# Mutating a minibinder against a LuxR-type protein

The binder covers a mostly helical surface on a LuxR-type helix-turn-helix domain-containing protein from Neisseriales, where aromatic and aliphatic side chains lie among charged ones. All structures and outcomes here come from computer prediction, and real binding may differ.

Target sequence: MLKSKIGFYNYVRFMSNLLSEYCIFTKKFKSNHNIIIVNLDMKILCITNPEFFTRYNAGFEENSNLFDCLKHLPLMDKKSEIYTNLIISKKVQGYFIAQDLDGSSGHLIDRVYLSPIMDENQELVGIELECISMAGLPIINILDEEKDYQLHFPTLTKREYEIAVLKYLGKTDREISEILSTKGSPVSDKTIASIVYNQLYRKLDVHNKSDLIKKIHNSGMDKFIPKSLIASNQLIVFSTLDLS

Starting binder, 64 residues in three helices: SEKKIFAHMVFVFSQMLDDGLEGLDDEEFKKKYREHVKKLEETFDIEVSEEEVEEAFKILDDFN

Computed backbone of the complex, before any changes:
Amino acid sequence: MLKSKIGFYNYVRFMSNLLSEYCIFTKKFKSNHNIIIVNLDMKILCITNPEFFTRYNAGFEENSNLFDCLKHLPLMDKKSEIYTNLIISKKVQGYFIAQDLDGSSGHLIDRVYLSPIMDENQELVGIELECISMAGLPIINILDEEKDYQLHFPTLTKREYEIAVLKYLGKTDREISEILSTKGSPVSDKTIASIVYNQLYRKLDVHNKSDLIKKIHNSGMDKFIPKSLIASNQLIVFSTLDLS
Amino acid sequence: SEKKIFAHMVFVFSQMLDDGLEGLDDEEFKKKYREHVKKLEETFDIEVSEEEVEEAFKILDDFN
């Protein structure tokens, strides 16, 4: 028993040393990325661009517990999901975070990825959090009621508006189907495709995806995000990605 | 599953890295292991069954 416990202890120490080496590499070669690296007990080992992370007002610093830093953010509602999908299943988790800008009518939108860091044997050694600022969406208004949608785009239904925003954010029809179905409004990817082609293209007078995206941007539609797409204080959960 | 149990073991031993294993008999080790399992449960809002803990002890006995 003692030899096997020492053996496993030494294995975990080896994993910790590999992760430390990865932190050194990341600070040196990924300094222009917004990355936090944590070990499996959620202790922050590395922050590449700490000035970027001040926007979350979370007090991120090395040796702090990541979940303690995030305790006031809605990501904390996702702890068991992070455990199941990221830690156990080793699948990338993706979120959007919308941040209030000092009492303004807009928000900053960031994409947040949580990725497993694995050794050559596909064993989990740590977790990488990367934030990507969504260029062109520095201030976002949250639409809560039907009349708000109609003030800005009177020809679109709420569902059509939600789909348009998700298309602008780069979601596929399948991803949109999954997002909207999770919100208690079941819809197939084929229905999403039909709405895009038969309603959005027609109502917005466009003929392809590229022109749809331009139309949404030029009309300012990208500055208004439906509250239905922001779960529990500013998170939008999107599909888990397999690492193949 | 064995994959889930192995992940629990890694988490628990990661927390124990600073404490070491010196001077612990089998019962003291199992007590500390279960204390850290409670921390795992609290950290991620999950449940770890006693059957999973006992399976972890079996895997540890055979590790190497």
């Amino acid at each position: 028993m003692l030899k096997s416990k020492i053996g496993f202890y030494n294995y975990v120490r080896f994993m910790s040393n590999l992760l430390s080496e990865y932190c050194i590499f990341t600070k040196k070669f990924k300094s222009n990325h917004n990355i936090i690296i944590v070990n499996l007990d959620m202790k922050i080992l590395c922050i590449t661009n700490p000035e970027f992370f001040t926007r979350y007002n979370a007090g991120f610093e090395e040796n702090s517990n990541l979940f303690d830093c995030l305790k006031h953010l809605p990501l904390m509602d996702k702890k068991s999901e992070i455990y199941t999908n990221l830690i156990i299943s080793k699948k990338v988790q993706g979120y959007f975070i919308a941040q209030d800008l000092d009492g303004s009518s807009g928000h900053l939108i960031d994409r947040v990825y949580l990725s497993p860091i694995m050794d050559e044997n596909q064993e989990l050694v740590g977790i990488e959090l990367e934030c990507i600022s969504m260029a062109g969406l520095p201030i976002i208004n949250i639409l809560d009621e039907e009349k708000d949608y109609q003030l800005h785009f009177p020809t679109l239904t709420k569902r059509e508006y939600e789909i348009a925003v998700l298309k602008y954010l780069g979601k596929t029809d399948r991803e949109i189907s999954e997002i909207l179905s999770t919100k208690g409004s079941p819809v197939s990817d084929k229905t999403i495709a039909s709405i895009v082609y038969n309603q959005l293209y027609r109502k917005l007078d466009v003929h392809n995806k590229s022109d749809l995206i331009k139309k949404i941007h030029n009309s300012g539609m990208d500055k208004f995000i439906p509250k239905s797409l922001i779960a529990s204080n500013q998170l939008i959960v999107f599909s888990t990605l397999d690492l193949s | 599953s064995e994959k889930k149990i192995f992940a629990h073991m890694v988490f628990v031993f990661s927390q124990m890295l600073d404490d070491g294993l010196e001077g612990l008999d089998d019962e003291e080790f199992k007590k500390k292991y279960r204390e850290h399992v409670k921390k795992l449960e609290e950290t991620f809002d999950i449940e770890v069954s006693e059957e999973e803990v006992e399976e972890a002890f079996k895997i540890l006995d055979d590790f190497n």

The binder's first helix lies across target F8, Y9, L40 and Y83, while its second reaches K5, F67 and K79. Each variant is built on and compared with the reference, the best design so far.

## D45N

Does binder D45, a loop residue salt-bridged to target K79, need its charge? Predicted affinity is essentially unchanged with asparagine, and the reference stays. N45 only grazes target K79 and S80, so the bridge seems to contribute little.

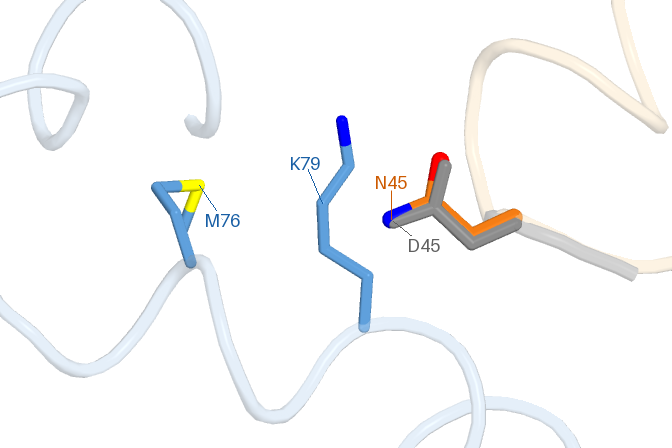
D45N beside target M76 and K79, with the old side chain gray, the new one orange and target residues blue. These views use one predicted model apiece and draw its polar contacts as dashes; the text counts only contacts that most of the models share.

## T43R

Binder T43 rests against target F67 and makes a backbone hydrogen bond with K79; what does arginine do here? It is predicted to stabilize the complex, and this variant becomes the reference. R43 forms a salt bridge with target D41, hydrogen-bonds to its backbone and lies along M42, N65 and F67. Its length and positive charge probably let it reach an acid that threonine cannot.

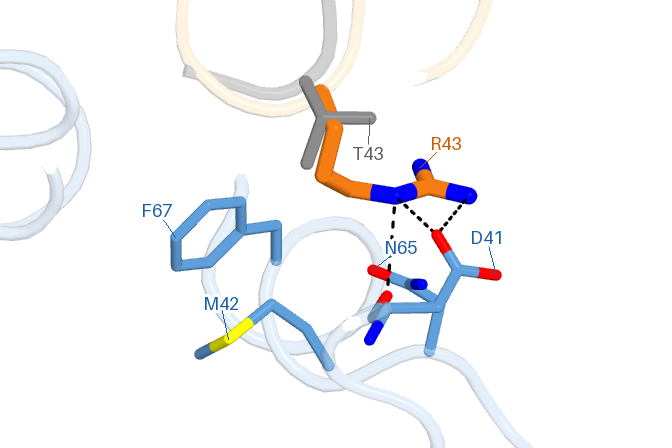
T43R with target D41, M42, N65 and F67.

## H8Q

Can glutamine replace binder H8, which both hydrogen-bonds to and leans on target Y83? The mutation is computed to be unfavorable and is dropped. Q8 keeps the hydrogen bond without the packing, and binder V10 loses touch with target L40. A flexible side chain may settle less well here.

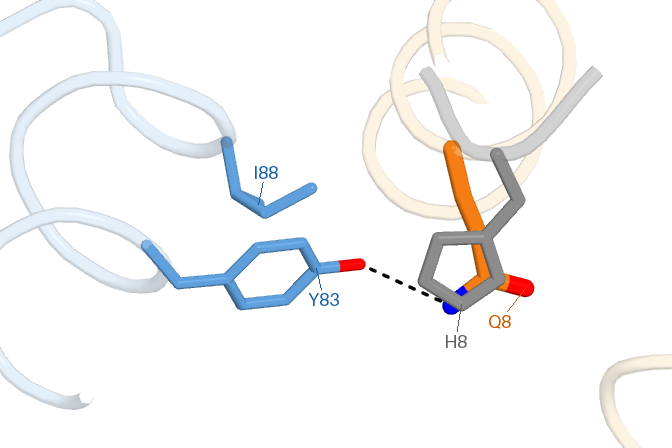
H8Q with target Y83 and I88.

## H8R+R43T+D45G

Binder H8 holds target Y83, R43 pairs with D41, and D45 now skims K79. What if all three change? Predicted affinity falls sharply, and the reference stands. No reliable bound arrangement emerges. Undoing the helpful arginine at 43 probably contributes, but the three effects cannot be separated.

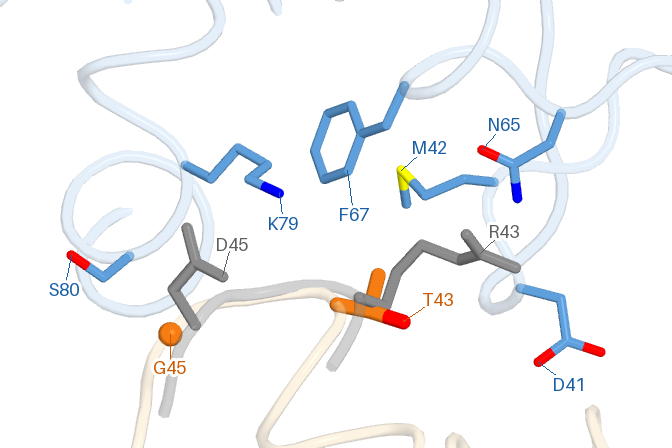
R43T and D45G with target D41, M42, N65, F67, K79 and S80.

## F11Q

Is an aromatic ring needed at binder F11, which sits against target L40 and D41? Glutamine leaves the score about level, so the reference is retained. Q11 meets target Y83 and I87 instead, suggesting that this position has room for alternatives.

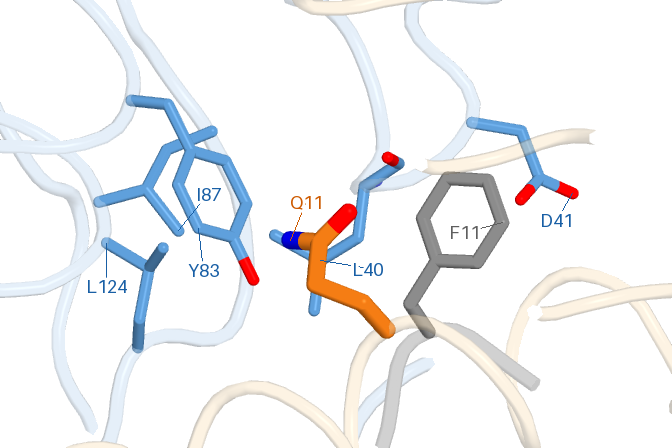
F11Q with target L40, D41, Y83, I87 and L124.

## F29H

Binder F29, in the second helix, touches target K5; how does a polar ring fare? Predicted affinity rises, and F29H is carried forward. H29 keeps the K5 contact and adds packing and a hydrogen bond with target Y9. Binder E22 also engages Y9 and forms a salt bridge with target R13. Histidine probably suits this spot because it offers both a flat ring and a partner for the tyrosine hydroxyl.

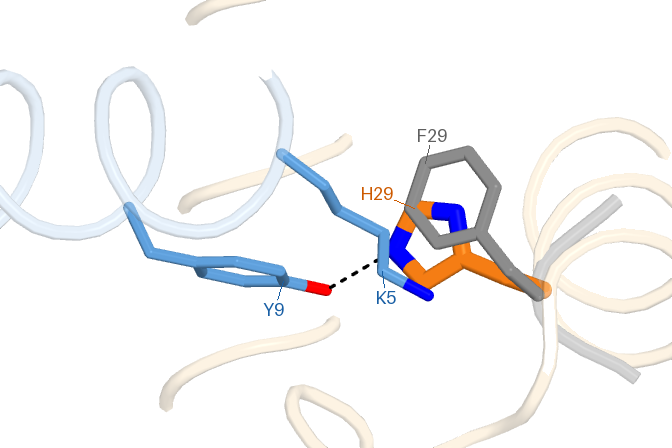
F29H with target K5 and Y9.

## F13L

Can leucine stand in for binder F13, which nestles against target F8 and Y9? The variant is far inferior by the score and is discarded. L13 reaches the same residues, though binder Q15 loses a hydrogen bond to target D41. The contacts hardly explain so large a drop; a broad ring may simply fit these aromatics better.

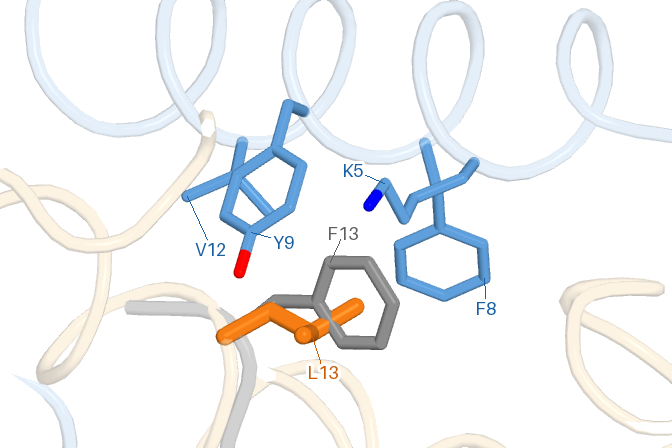
F13L with target K5, F8, Y9 and V12.

## V10D+F44Y+D45S

Binder V10 contacts target M15 and L40, F44 sits among M42, F67, Y83 and I87, and D45 brushes K79 and S80. What happens when all three are replaced? The set is predicted to destabilize the complex severely and is not kept. The model finds no convincing placement. A charge or hydroxyl in greasy surroundings could be costly, though no single mutation can be blamed.

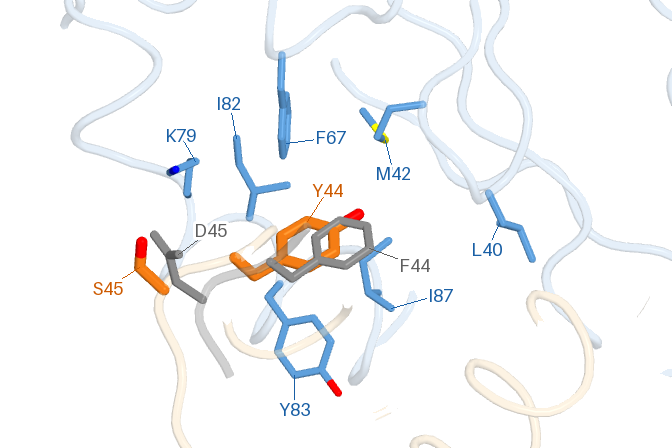
F44Y and D45S with target L40, M42, F67, K79, I82, Y83 and I87.

## K4I

Binder K4 lies against target I88; how does a hydrophobic side chain compare? Isoleucine is computed to be strongly unfavorable, so lysine stays. The binder no longer has a dependable position on the target. The old contact does not explain this, although lysine's flexibility or charge may matter.

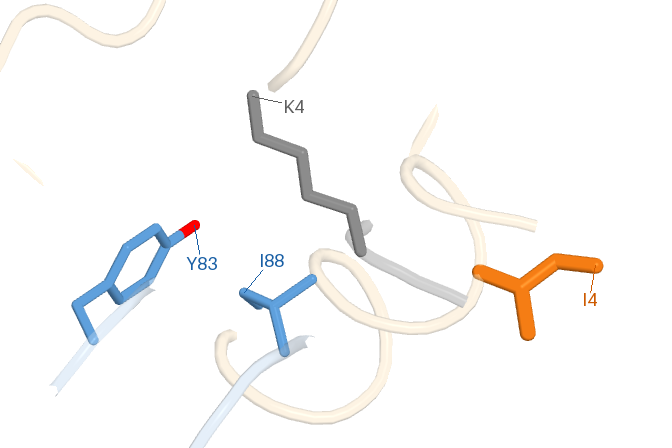
K4I, laid onto the earlier design's pose, with target Y83 and I88.

## F44L

What does leucine alone do at binder F44, whose ring touches target M42, F67, Y83 and I87? Predicted affinity falls, and the reference keeps phenylalanine. L44 retains F67 and Y83 but loses M42, I87 and a backbone hydrogen bond with S80. It probably underfills this hydrophobic pocket.

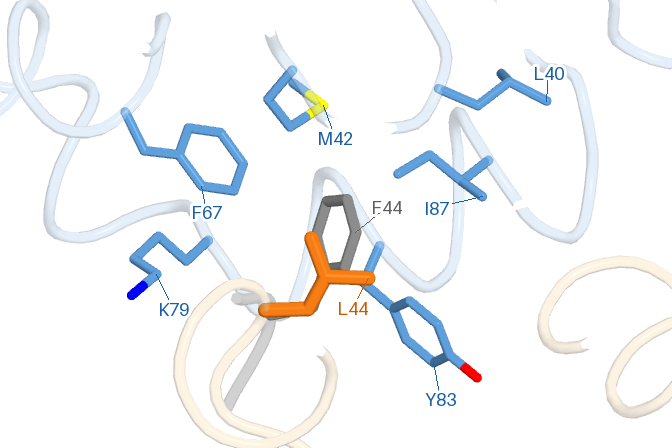
F44L with target L40, M42, F67, K79, Y83 and I87.

## D25S

Does it matter if binder D25, a loop residue in only faint contact with target K5, becomes serine? The mutation is predicted to destabilize the complex greatly and is set aside. S25 has no persistent partner. Binder L24 loses its backbone hydrogen bond to K5, and E22 its packing on target Y9. Aspartate may hold the loop in shape for these neighbors.

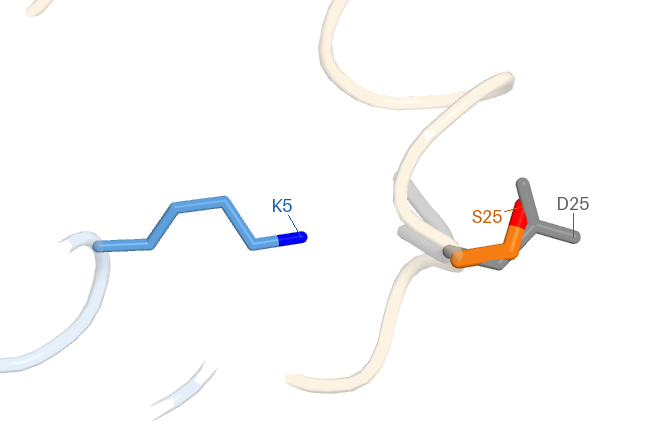
D25S with target K5.

## Q15L

Binder Q15 touches and hydrogen-bonds to target D41; can leucine take its place? Predicted affinity drops steeply, leaving the reference unchanged. No trustworthy complex is modelled. Leucine's side chain cannot hydrogen-bond and may be a poor neighbor for the carboxylate.

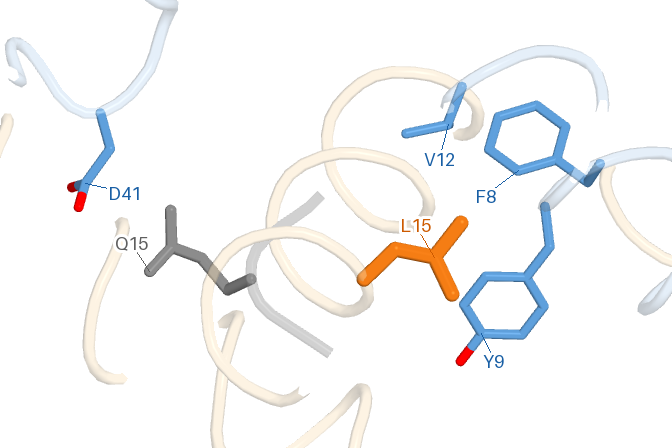
Q15L, laid onto the earlier design's pose, with target F8, Y9, V12 and D41.

## E22M+L60W+F63I

Binder E22 engages target Y9 and R13, L60 meets F8, and F63 covers G7, F8 and Y11. How does changing them together turn out? The combination is computed to be highly unfavorable and goes no further. Its binding geometry is unresolved. The removed charge, the bulky tryptophan and the missing phenyl ring are all possible causes.

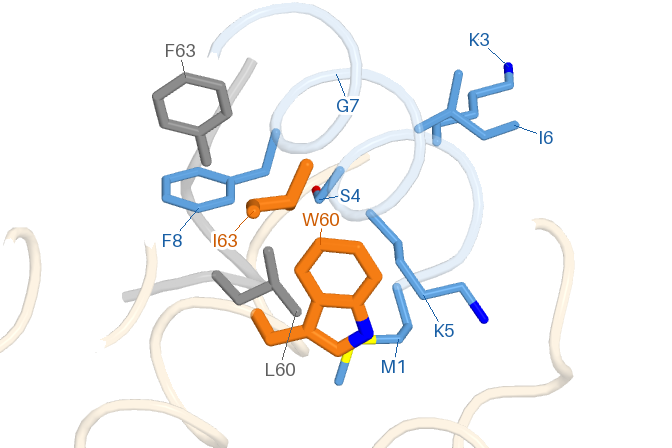
F63I and L60W, laid onto the earlier design's pose, with target M1, K3, S4, K5, I6, G7 and F8.

## S14R

Binder S14 scarcely reaches target V12; what does a long, charged side chain do? The variant is inferior by the score and is not adopted. R14 forms a salt bridge with target D119, hydrogen-bonds to the V12 and L124 backbones, and presses on V12, F14 and L40. However, binder V10 loses target M15, and F11 and Q15 lose contacts with D41. Accommodating arginine may shift the first helix at a net cost.

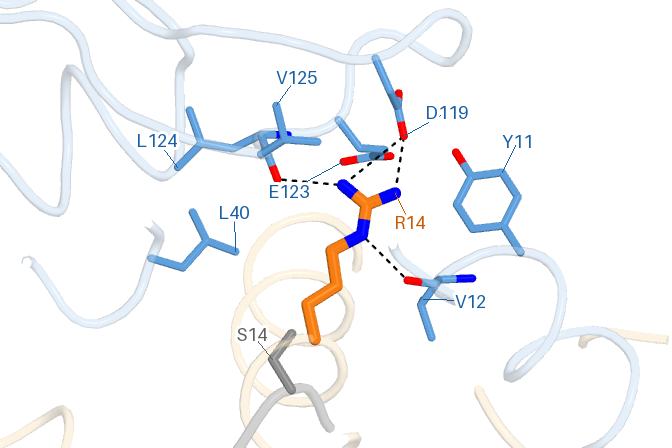
S14R with target Y11, V12, L40, D119, E123, L124 and V125.

## F11W+F44L+D45N

Binder F11 borders target L40 and D41, F44 fills the pocket by F67, and D45 skims K79 and S80. How do these three mutations combine? The result is far inferior by the score, and the reference holds. W11 touches only D41, L44 again misses M42 and I87, and N45 just grazes S80. Binder H8 also loses its hydrogen bond to target Y83. F44L alone cost less and D45N was neutral earlier, so tryptophan or the combination may add to the damage.

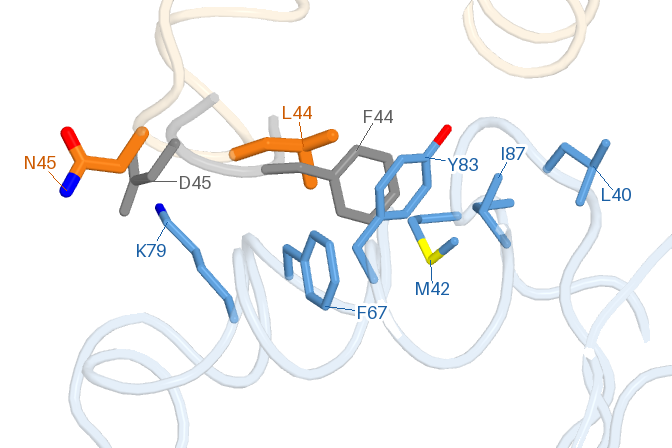
F44L and D45N with target L40, M42, F67, K79, Y83 and I87.

## I5V+H8N+F11A

Binder I5 has no lasting target contact, H8 holds target Y83, and F11 meets L40 and D41. What follows from shrinking all three? The set is predicted to stabilize the complex and becomes the reference. V5 stays off the target, N8 keeps the Y83 hydrogen bond, and A11 touches L40. Binder K4 gains contact with Y83 and D18 pairs with target K43, while Q15 leaves D41. Smaller side chains may let the helix reseat, but none can be credited individually.

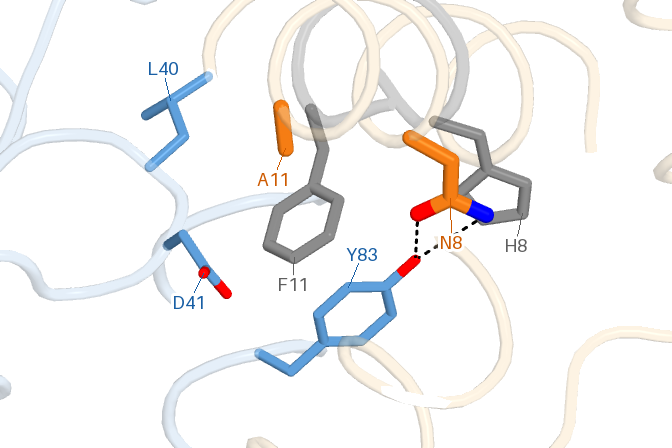
F11A and H8N with target L40, D41 and Y83.

## What this target wants from a binder

The best design carries I5V+H8N+F11A+F29H+T43R. It is far superior to the start by the score, and its interface is confidently predicted.

Final binder: SEKKVFANMVAVFSQMLDDGLEGLDDEEHKKKYREHVKKLEERFDIEVSEEEVEEAFKILDDFN

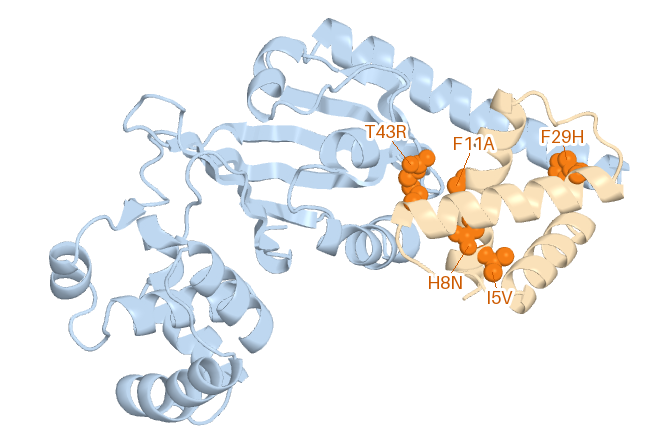
The final complex, with the target pale blue, the binder pale orange and side chains that differ from the start as orange spheres.

The predictions favor phenylalanine at binder 13, against target F8 and Y9, and at 44, in the pocket of M42, F67, Y83 and I87. Leucine serves less well at both. Binder V10, L60 and F63 add hydrophobic cover, though they were changed only in groups.

Around these contacts, the predictions favor arginine at 43 for target D41 and histidine at 29 for Y9. Position 8 hydrogen-bonds to target Y83 through histidine or, alongside V5 and A11, asparagine; glutamine alone fares worse despite making that bond. Position 11 needs no ring, and 45 tolerates asparagine.

They argue against K4I, Q15L and D25S, even though Q15 and D25 lack firm target contacts in the final design. They also discourage arginine at 14, whose new contacts come with losses elsewhere on the helix.